Designing a minibinder against a Streptomyces RidA family protein

The target, a RidA family protein from Streptomyces: MSSDAVRRISSGGPYEDAIGYSRAVRLPNGLVLVSGCTAADGGGPYDQAVAAFGVAFDALAQAGLGPEHVVRTRMYITHARDVDDVGRAHKELFDAVRPAASMIIVSGFVDPGMVVEVEVEAFGPVGEESA

The starting binder, 68 residues long: GEEEILQVFMVKPRRLVAIVRKDGKYRARVVEAESEEEKERYLEEVERYARENGMEKLLRWVERVRAQ

Predicted complex (target, then binder):
């Protein structure tokens, strides 16, 4: 039997309940959308990028996918000077996958210690993860 | 401190990417194995680390990769 419902994935973070969102959602067609991730508060931009993508990959794993299924990334950064460090992290993680990607400079994030936030979209075969 | 293996992914049959942490800093490690033997040596390292640290999900991942 195929799943015709959107599956919602939680990571137990405090903001999921506070503002009403899921860590990720998996659509019946195999598309997985991962909410913006930040991590490694206090770390430099490379450090935060790698850690934040790690959070996204944990969410993908709960949906039965991995970085090889990623088709879209968005990298939000607070300082233009950090493009090379964040780009290096992205290349190391995704050079074999080559998703569509954006890097965008923003004024800041909810957590003031963060300089990088990432979003991931993935697509893969609808599996039988639960039944 | 000792390097922690947090996650490992197979992005191609002989290309693996690990997210590791050492001294509170995150790094991506790319492992491009030139042979199945080199791949197996890295999988053995990951397996040993996972057993020593009680990481059951990582152990199951190693089993899945070997079954491919």
């Amino acid at each position: 039997m195929s799943s015709d419902a959107v599956r919602r994935i939680s990571s137990g973070g405090p903001y999921e309940d506070a503002i009403g969102y899921s860590r990720a959602v998996r659509l019946p067609n195999g598309l997985v959308l991962v909410s913006g991730c930040t991590a490694a508060d206090g770390g430099g931009p490379y450090d935060q990028a790698v850690a934040a993508f790690g959070v996204a990959f944990d969410a993908l794993a709960q949906a039965g996918l991995g970085p090889e299924h990623v088709v879209r990334t968005r990298m939000y950064i607070t300082h233009a000077r950090d493009v090379d460090d964040v780009g290096r992290a992205h290349k190391e993680l995704f050079d074999a996958v080559r998703p569509a990607a954006s890097m965008i400079i923003v004024s800041g994030f909810v957590d003031p210690g963060m300089v990088v936030e990432v979003e991931v979209e993935a697509f893969g075969p609808v599996g039988e993860e639960s039944a | 401190g000792e390097e922690e293996i947090l996650q490992v992914f197979m992005v191609k049959p002989r290309r693996l990417v690990a997210i590791v942490r050492k001294d509170g800093k995150y790094r991506a490690r790319v492992v491009e194995a030139e042979s199945e033997e080199e791949k197996e040596r890295y999988l053995e390292e990951v397996e040993r680390y996972a057993r020593e640290n009680g990481m059951e999900k990582l152990l199951r991942w190693v089993e899945r990769v070997r079954a491919q």

The site is a mostly helical patch of the target, where hydrophobic Val50, Phe57, Leu93, Ala96 and Val97 lie alongside Tyr46, the loop residue Pro67 and acidic Asp47, Asp58 and Glu92. The starting binder covers it with three strands. The first presents Gln7, Phe9, Val11 and Lys12, the second Arg15, Val17 and Ile19, and the third Tyr26, Arg27, Ala28 and Val30. Every structure and binding outcome here is predicted, not measured.

1. According to the structural model, Ala28Tyr sharply decreases binding to the target. On the binder's third strand, Ala28 makes a backbone hydrogen bond to target Tyr46 and rests against Leu93. With tyrosine, the binder cannot be placed reliably, probably because a strand lying this close leaves no room for a ring.

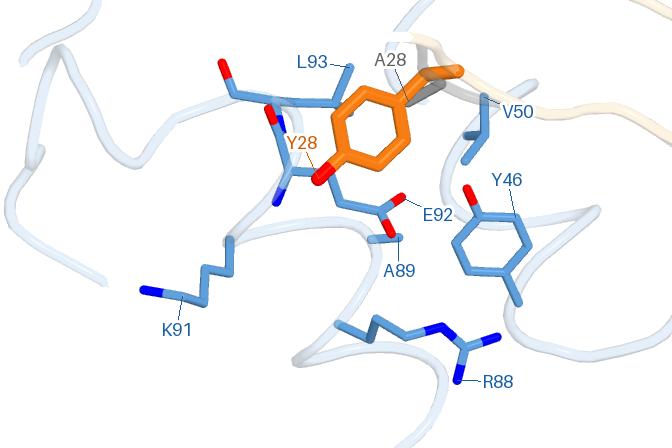
Ala28Tyr overlaid on the earlier pose, with the old side chain gray, the new one orange and target residues, including Tyr46 and Leu93, blue. The close-ups each come from a single predicted structure, whose polar contacts are dashed; the text goes by what most predictions agree on, which may be fewer bonds.

2. For Lys25Arg with Tyr26Phe, predicted binding is much lower. Binder Tyr26 touches target Ala40, Asp47, Val50 and Ala51 and makes a backbone hydrogen bond to Asp47. Phenylalanine keeps only Val50 and Ala51, while the neighboring Arg25 meets Asp47 more fully than lysine does. The tyrosine hydroxyl may help seat the third strand, but the two swaps are not separated.

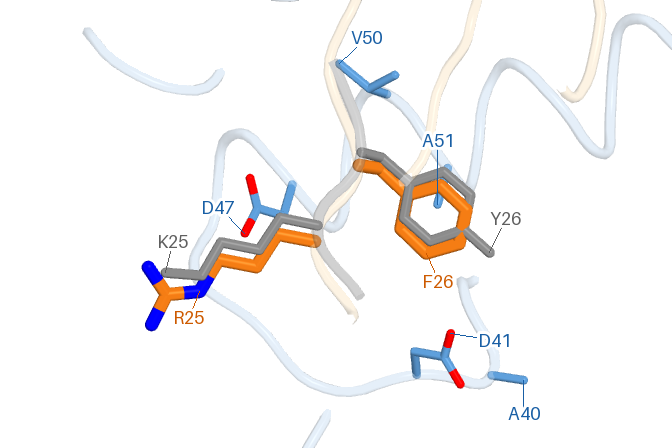
Tyr26Phe and Lys25Arg with target Ala40, Asp47, Val50 and Ala51.

3. The computed binding call for Tyr26Trp with Arg27Trp is a large loss. In the running best, these third-strand residues cover the target around Asp47 and Tyr46, respectively. The variant has no dependable bound arrangement, perhaps because adjacent indole rings are too bulky here.

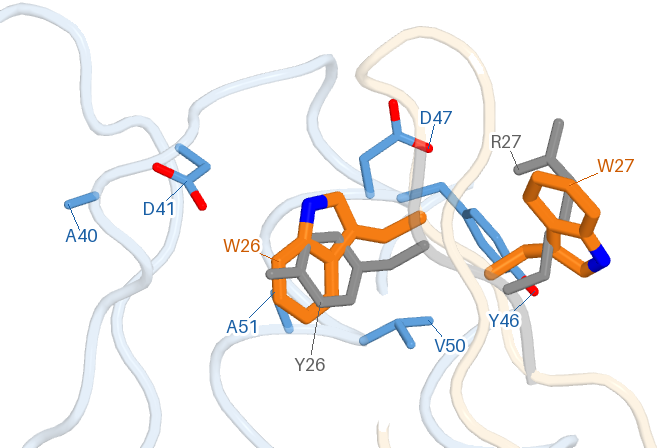
Tyr26Trp and Arg27Trp with target Tyr46, Asp47 and Val50.

4. Lys12Glu, applied to this binder, is predicted to yield a far looser complex. Lys12, on the first strand, lies against target Ala96, and with glutamate the docking becomes uncertain. That contact alone explains little, though a negative charge may be unwelcome near target Glu92 and Asp95.

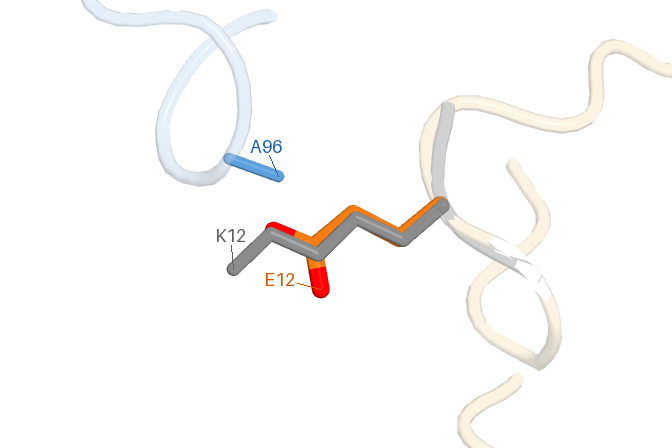
Lys12Glu overlaid on the earlier pose beside target Ala96.

5. The variant carrying Gln7Trp and Phe9His is modelled as binding far less tightly than the running best. On the first strand, Gln7 hydrogen bonds to the backbone of target Gly54, and Phe9 sits against target Phe57 and Pro67. No convincing complex emerges. Losing the amide, making the ring at position 9 more polar, or both could be responsible.

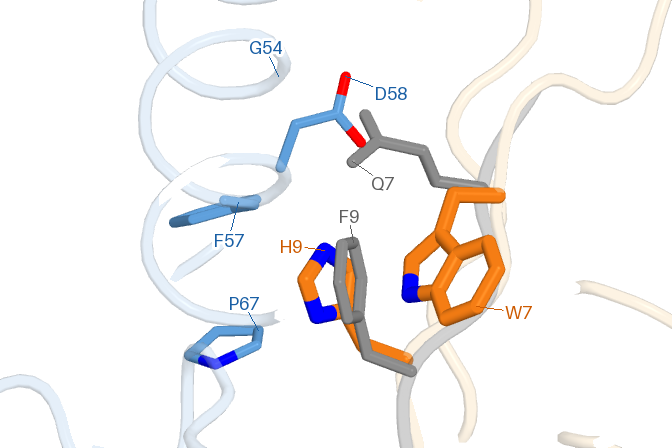
Gln7Trp and Phe9His overlaid on the earlier pose near target Gly54, Phe57 and Pro67.

6. According to the structural model, Arg27Leu greatly decreases binding. Arg27, on the third strand, lies against target Tyr46, whereas the leucine variant finds no settled position. Arginine's long chain and flat, charged tip plausibly suit the aromatic ring and its acidic surroundings better than a short, branched hydrocarbon does.

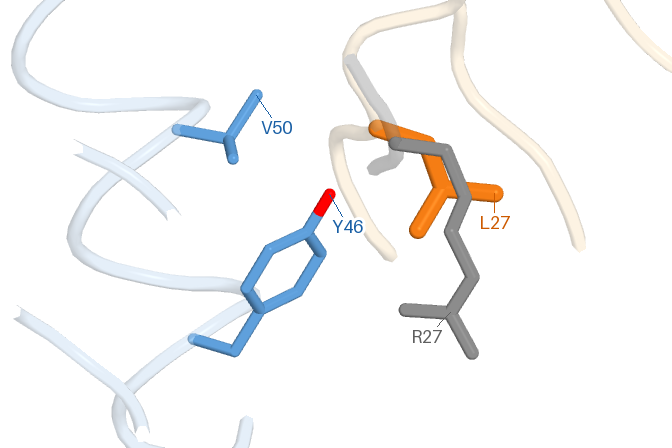
Arg27Leu overlaid on the earlier pose near target Tyr46 and Val50.

7. For Lys25Glu with Arg27His, expected binding is much lower. Binder Lys25 only grazes target Asp47, and Arg27 supplies the Tyr46 contact. The variant's placement is too uncertain to read new contacts. Both swaps make the third strand less positive beside an aspartate, which may be the cost.

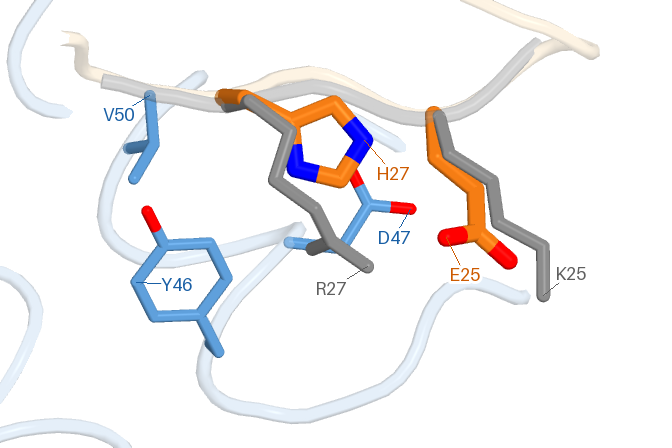
Lys25Glu and Arg27His overlaid on the earlier pose near target Tyr46 and Asp47.

8. The predicted binding call for Val30Tyr is a large loss. Val30, further along the third strand, contacts target Glu92. With tyrosine there is no trustworthy fit, suggesting that a long aromatic side chain crowds this target helix.

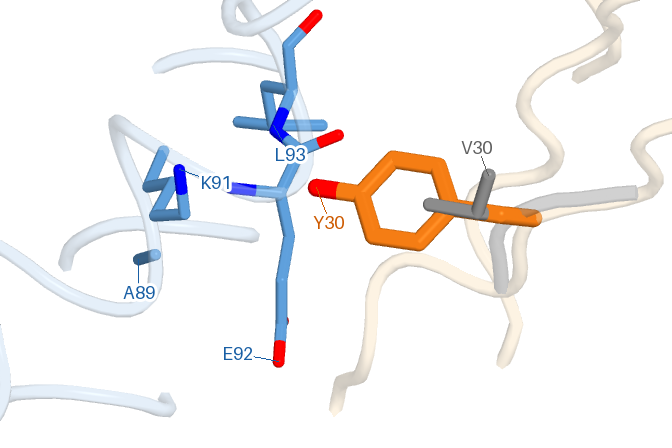
Val30Tyr overlaid on the earlier pose near target Glu92 and Leu93.

9. Tyr26Leu yields a far looser binder in the prediction. The broad contact of binder Tyr26 with target Ala40, Asp47, Val50 and Ala51 gives way to an ill-defined complex. This swap isolates position 26 and suggests that hydrophobicity is not enough without tyrosine's flat shape, reach or hydroxyl.

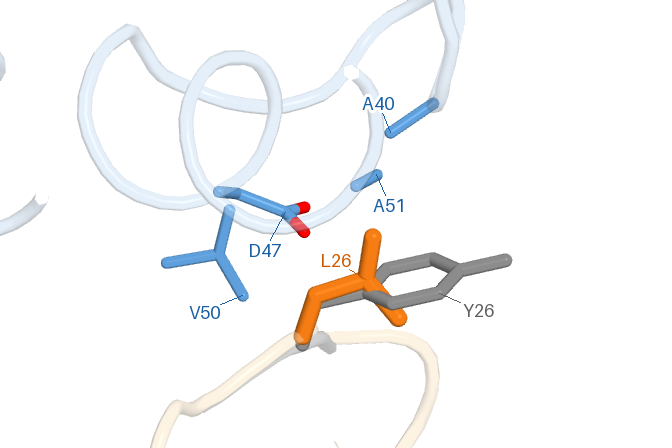
Tyr26Leu overlaid on the earlier pose near target Ala40, Asp47, Val50 and Ala51.

10. The variant carrying Phe9Leu and Tyr26Arg is predicted to bind far less tightly than the running best. It gives up the first-strand ring facing target Phe57 and Pro67 and the third-strand ring over Val50 and Ala51, and it docks unreliably. Any attraction between arginine and target Asp47 appears insufficient to compensate.

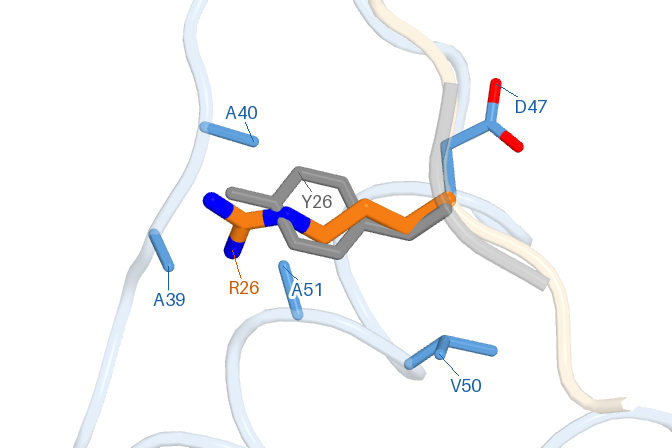
Tyr26Arg with target Ala40, Asp47, Val50 and Ala51.

11. According to the structural model, Val11Thr with Arg14Gly increases binding. On the first strand, Val11 touches target Ala96 and Val97, while the similarly sized but more polar threonine touches Pro67 and Val97. Binder position 14 makes no lasting contact either way, though glycine may ease its loop. Neither swap can be credited alone, and both are carried into the new running best.

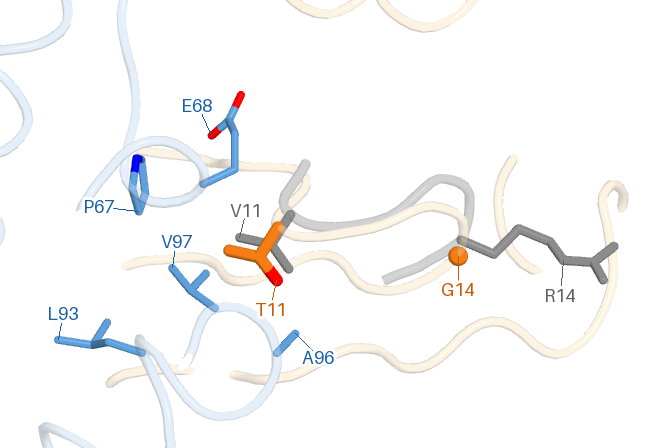
Val11Thr and Arg14Gly with target Pro67, Ala96 and Val97.

12. For Gln7Phe, computed binding is much lower. Phenylalanine cannot make the side-chain hydrogen bond that ties the first strand to the backbone of target Gly54, and the binder's position becomes doubtful. Together with the earlier tryptophan variant, this suggests that the spot suits a slender polar group.

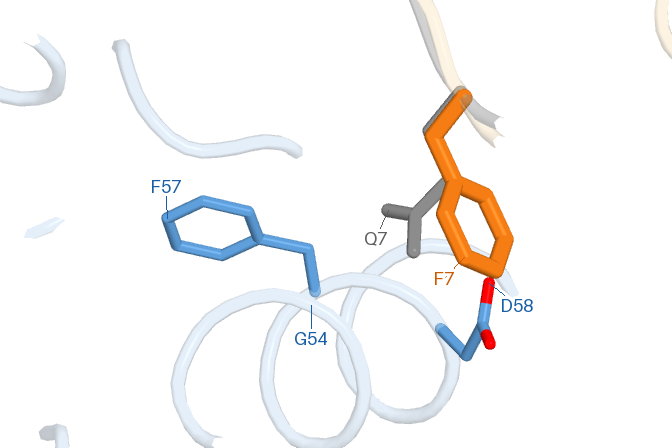
Gln7Phe overlaid on the earlier pose near target Gly54, Phe57 and Asp58.

13. The modelled binding call for Thr11Leu with Ala28Ile is a large loss. Leu11 adds target Ala96, and Ile28 keeps alanine's contacts while adding Val50, Ala89 and Glu92. Elsewhere, however, binder Arg15, Val17 and Tyr26 let go of target Ala96, Leu93 and Ala40, respectively. Larger side chains may gain contacts locally while propping the rest of the sheet away.

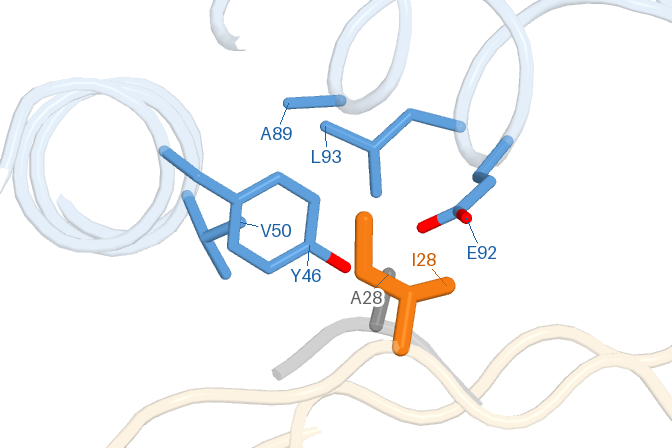
Ala28Ile with target Tyr46, Val50, Ala89, Glu92 and Leu93.

14. Asn53Arg, applied to the running best, is predicted to yield a far tighter binder. Neither residue at this position in the binder's first helix holds a target contact. The gains appear in its second helix, where Lys57 forms a salt bridge with target Asp58, and Trp61 meets target Phe57 and hydrogen bonds to Asp58. Meanwhile, binder Arg15, Val17 and Val30 draw back from target Ala96, Leu93 and Glu92. Arginine seems to act indirectly, perhaps by repositioning the helices, and it is carried forward.

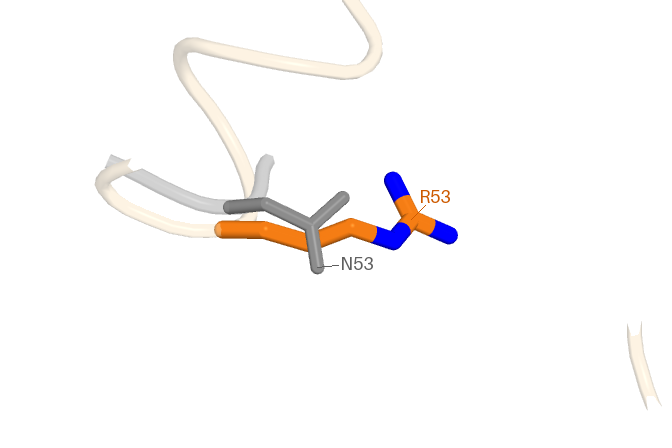
Asn53Arg, with no target residue near enough to draw.

15. The Val17Ile variant is expected to bind about as tightly as the running best. On the second strand, Val17 now only brushes target Glu92 and Leu93. Isoleucine's extra carbon firms up the Leu93 contact without evident benefit, so valine stays.

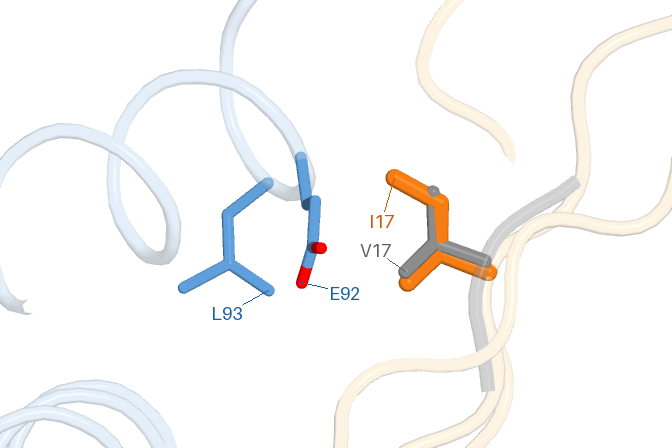
Val17Ile with target Glu92 and Leu93.

16. According to the structural model, Val17Ile with Val31Phe sharply decreases binding. Ile17 again reaches target Leu93 and binder Val30 regains Glu92, but binder Trp61 loses target Phe57, Ala61 and its hydrogen bond to Asp58. Position 31, on the third strand, has no persistent target contact before or after. Since Val17Ile alone is neutral, phenylalanine in this combination may disturb the second helix indirectly.

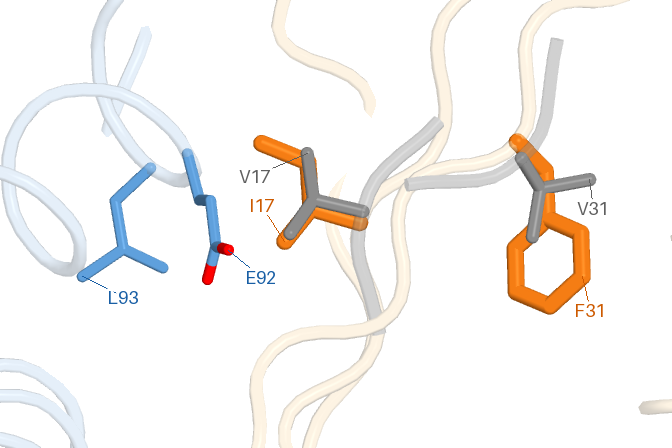
Val17Ile and Val31Phe with target Glu92 and Leu93.

17. For Arg27Lys with Arg64Glu, predicted binding is lower. Lys27 preserves the third strand's contact with target Tyr46. On the second helix, Arg64 skims the target loop from Gly64 to Gly66, whereas glutamate keeps no contact. Either the charge reversal or the loss of arginine's flat tip at position 27 could matter.

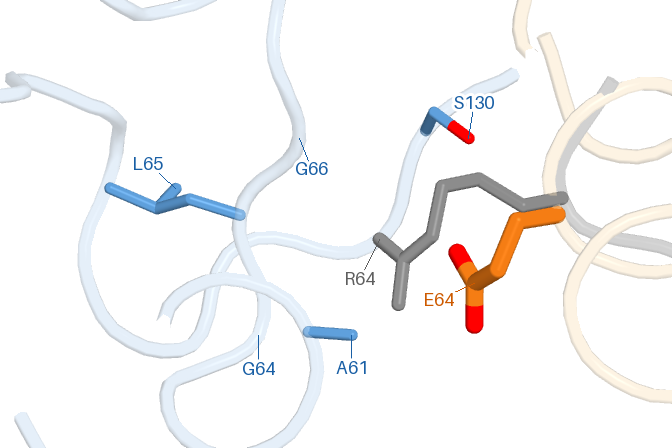
Arg64Glu with target Ala61, Gly64, Leu65 and Gly66.

18. The computed binding call for Val30Ile is essentially no change. Isoleucine turns the third strand's glancing contact with target Glu92 into a fuller one. The position apparently tolerates an extra carbon, unlike the tyrosine ring tried in the starting design, but the swap is not kept.

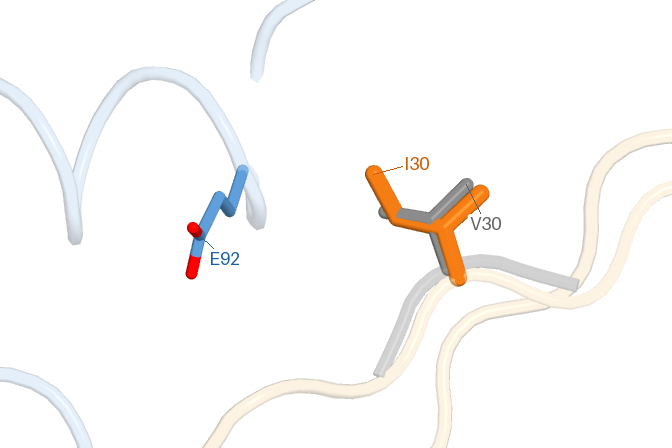
Val30Ile beside target Glu92.

19. Val31Phe with Met55Ala yields a binder predicted to be about equivalent to the running best. Neither strand position 31 nor loop position 55 engages the target consistently, before or after. Phe31 is therefore not always costly. The smaller Ala55 might make room for it, but the contacts do not settle this, and neither swap is kept.

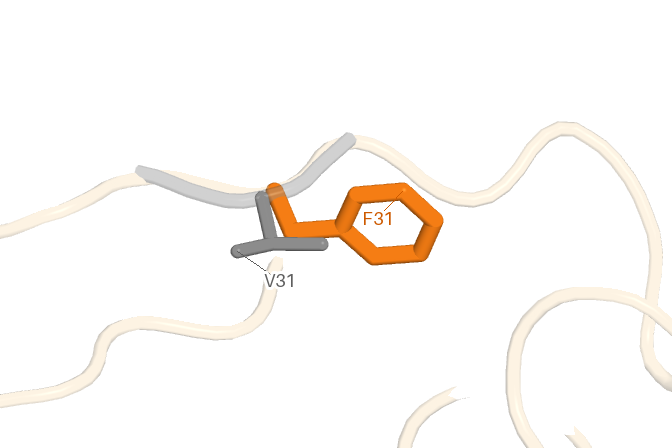
Val31Phe, with no target residue near enough to draw.

The overall best design comes from trial 14 and carries Val11Thr, Arg14Gly and Asn53Arg. It is predicted to bind far better than the start, with a confidently modelled interface.

Its sequence: GEEEILQVFMTKPGRLVAIVRKDGKYRARVVEAESEEEKERYLEEVERYARERGMEKLLRWVERVRAQ

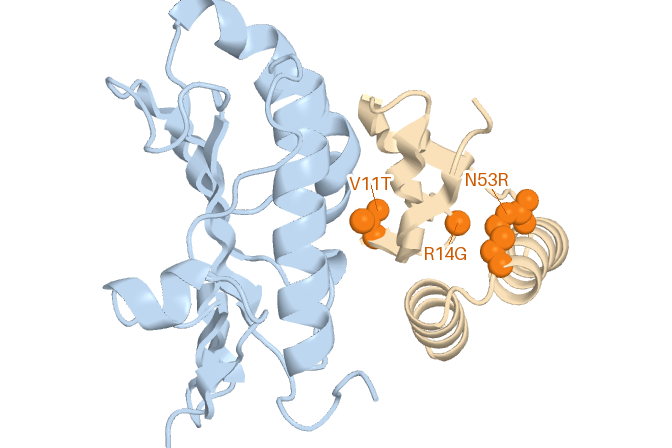
The whole final complex, with the target pale blue, the binder pale orange and side chains that differ from the start as orange spheres.

Against this target, the predictions favor a closely seated sheet supported by a helix. On the binder's third strand, they favor tyrosine at 26 over target Asp47 and Val50, arginine at 27 against Tyr46, and a small alanine at 28. On the first strand, they favor a hydrogen-bonding glutamine at 7 for target Gly54 and Asp58, and lysine at 12 beside Ala96. Binder Phe9 and Ile19 cover the hydrophobic patch around target Phe57, although Phe9 is changed only in pairs and Ile19 is untested. A compact threonine at 11 is favored in company with glycine at 14.

The largest predicted gain comes with Arg53, away from the interface, when binder Lys57 and Trp61 engage the target around Asp58 and Phe57. The predictions argue against combinations that dislodge Trp61, and against aromatic rings at 7 or 30, bulk at 28, replacing Tyr26, leucine at 27 and glutamate at 12. Slightly larger hydrophobic side chains at 17 or 30 add contact but no predicted affinity, so a new contact should be judged by what happens to the whole interface.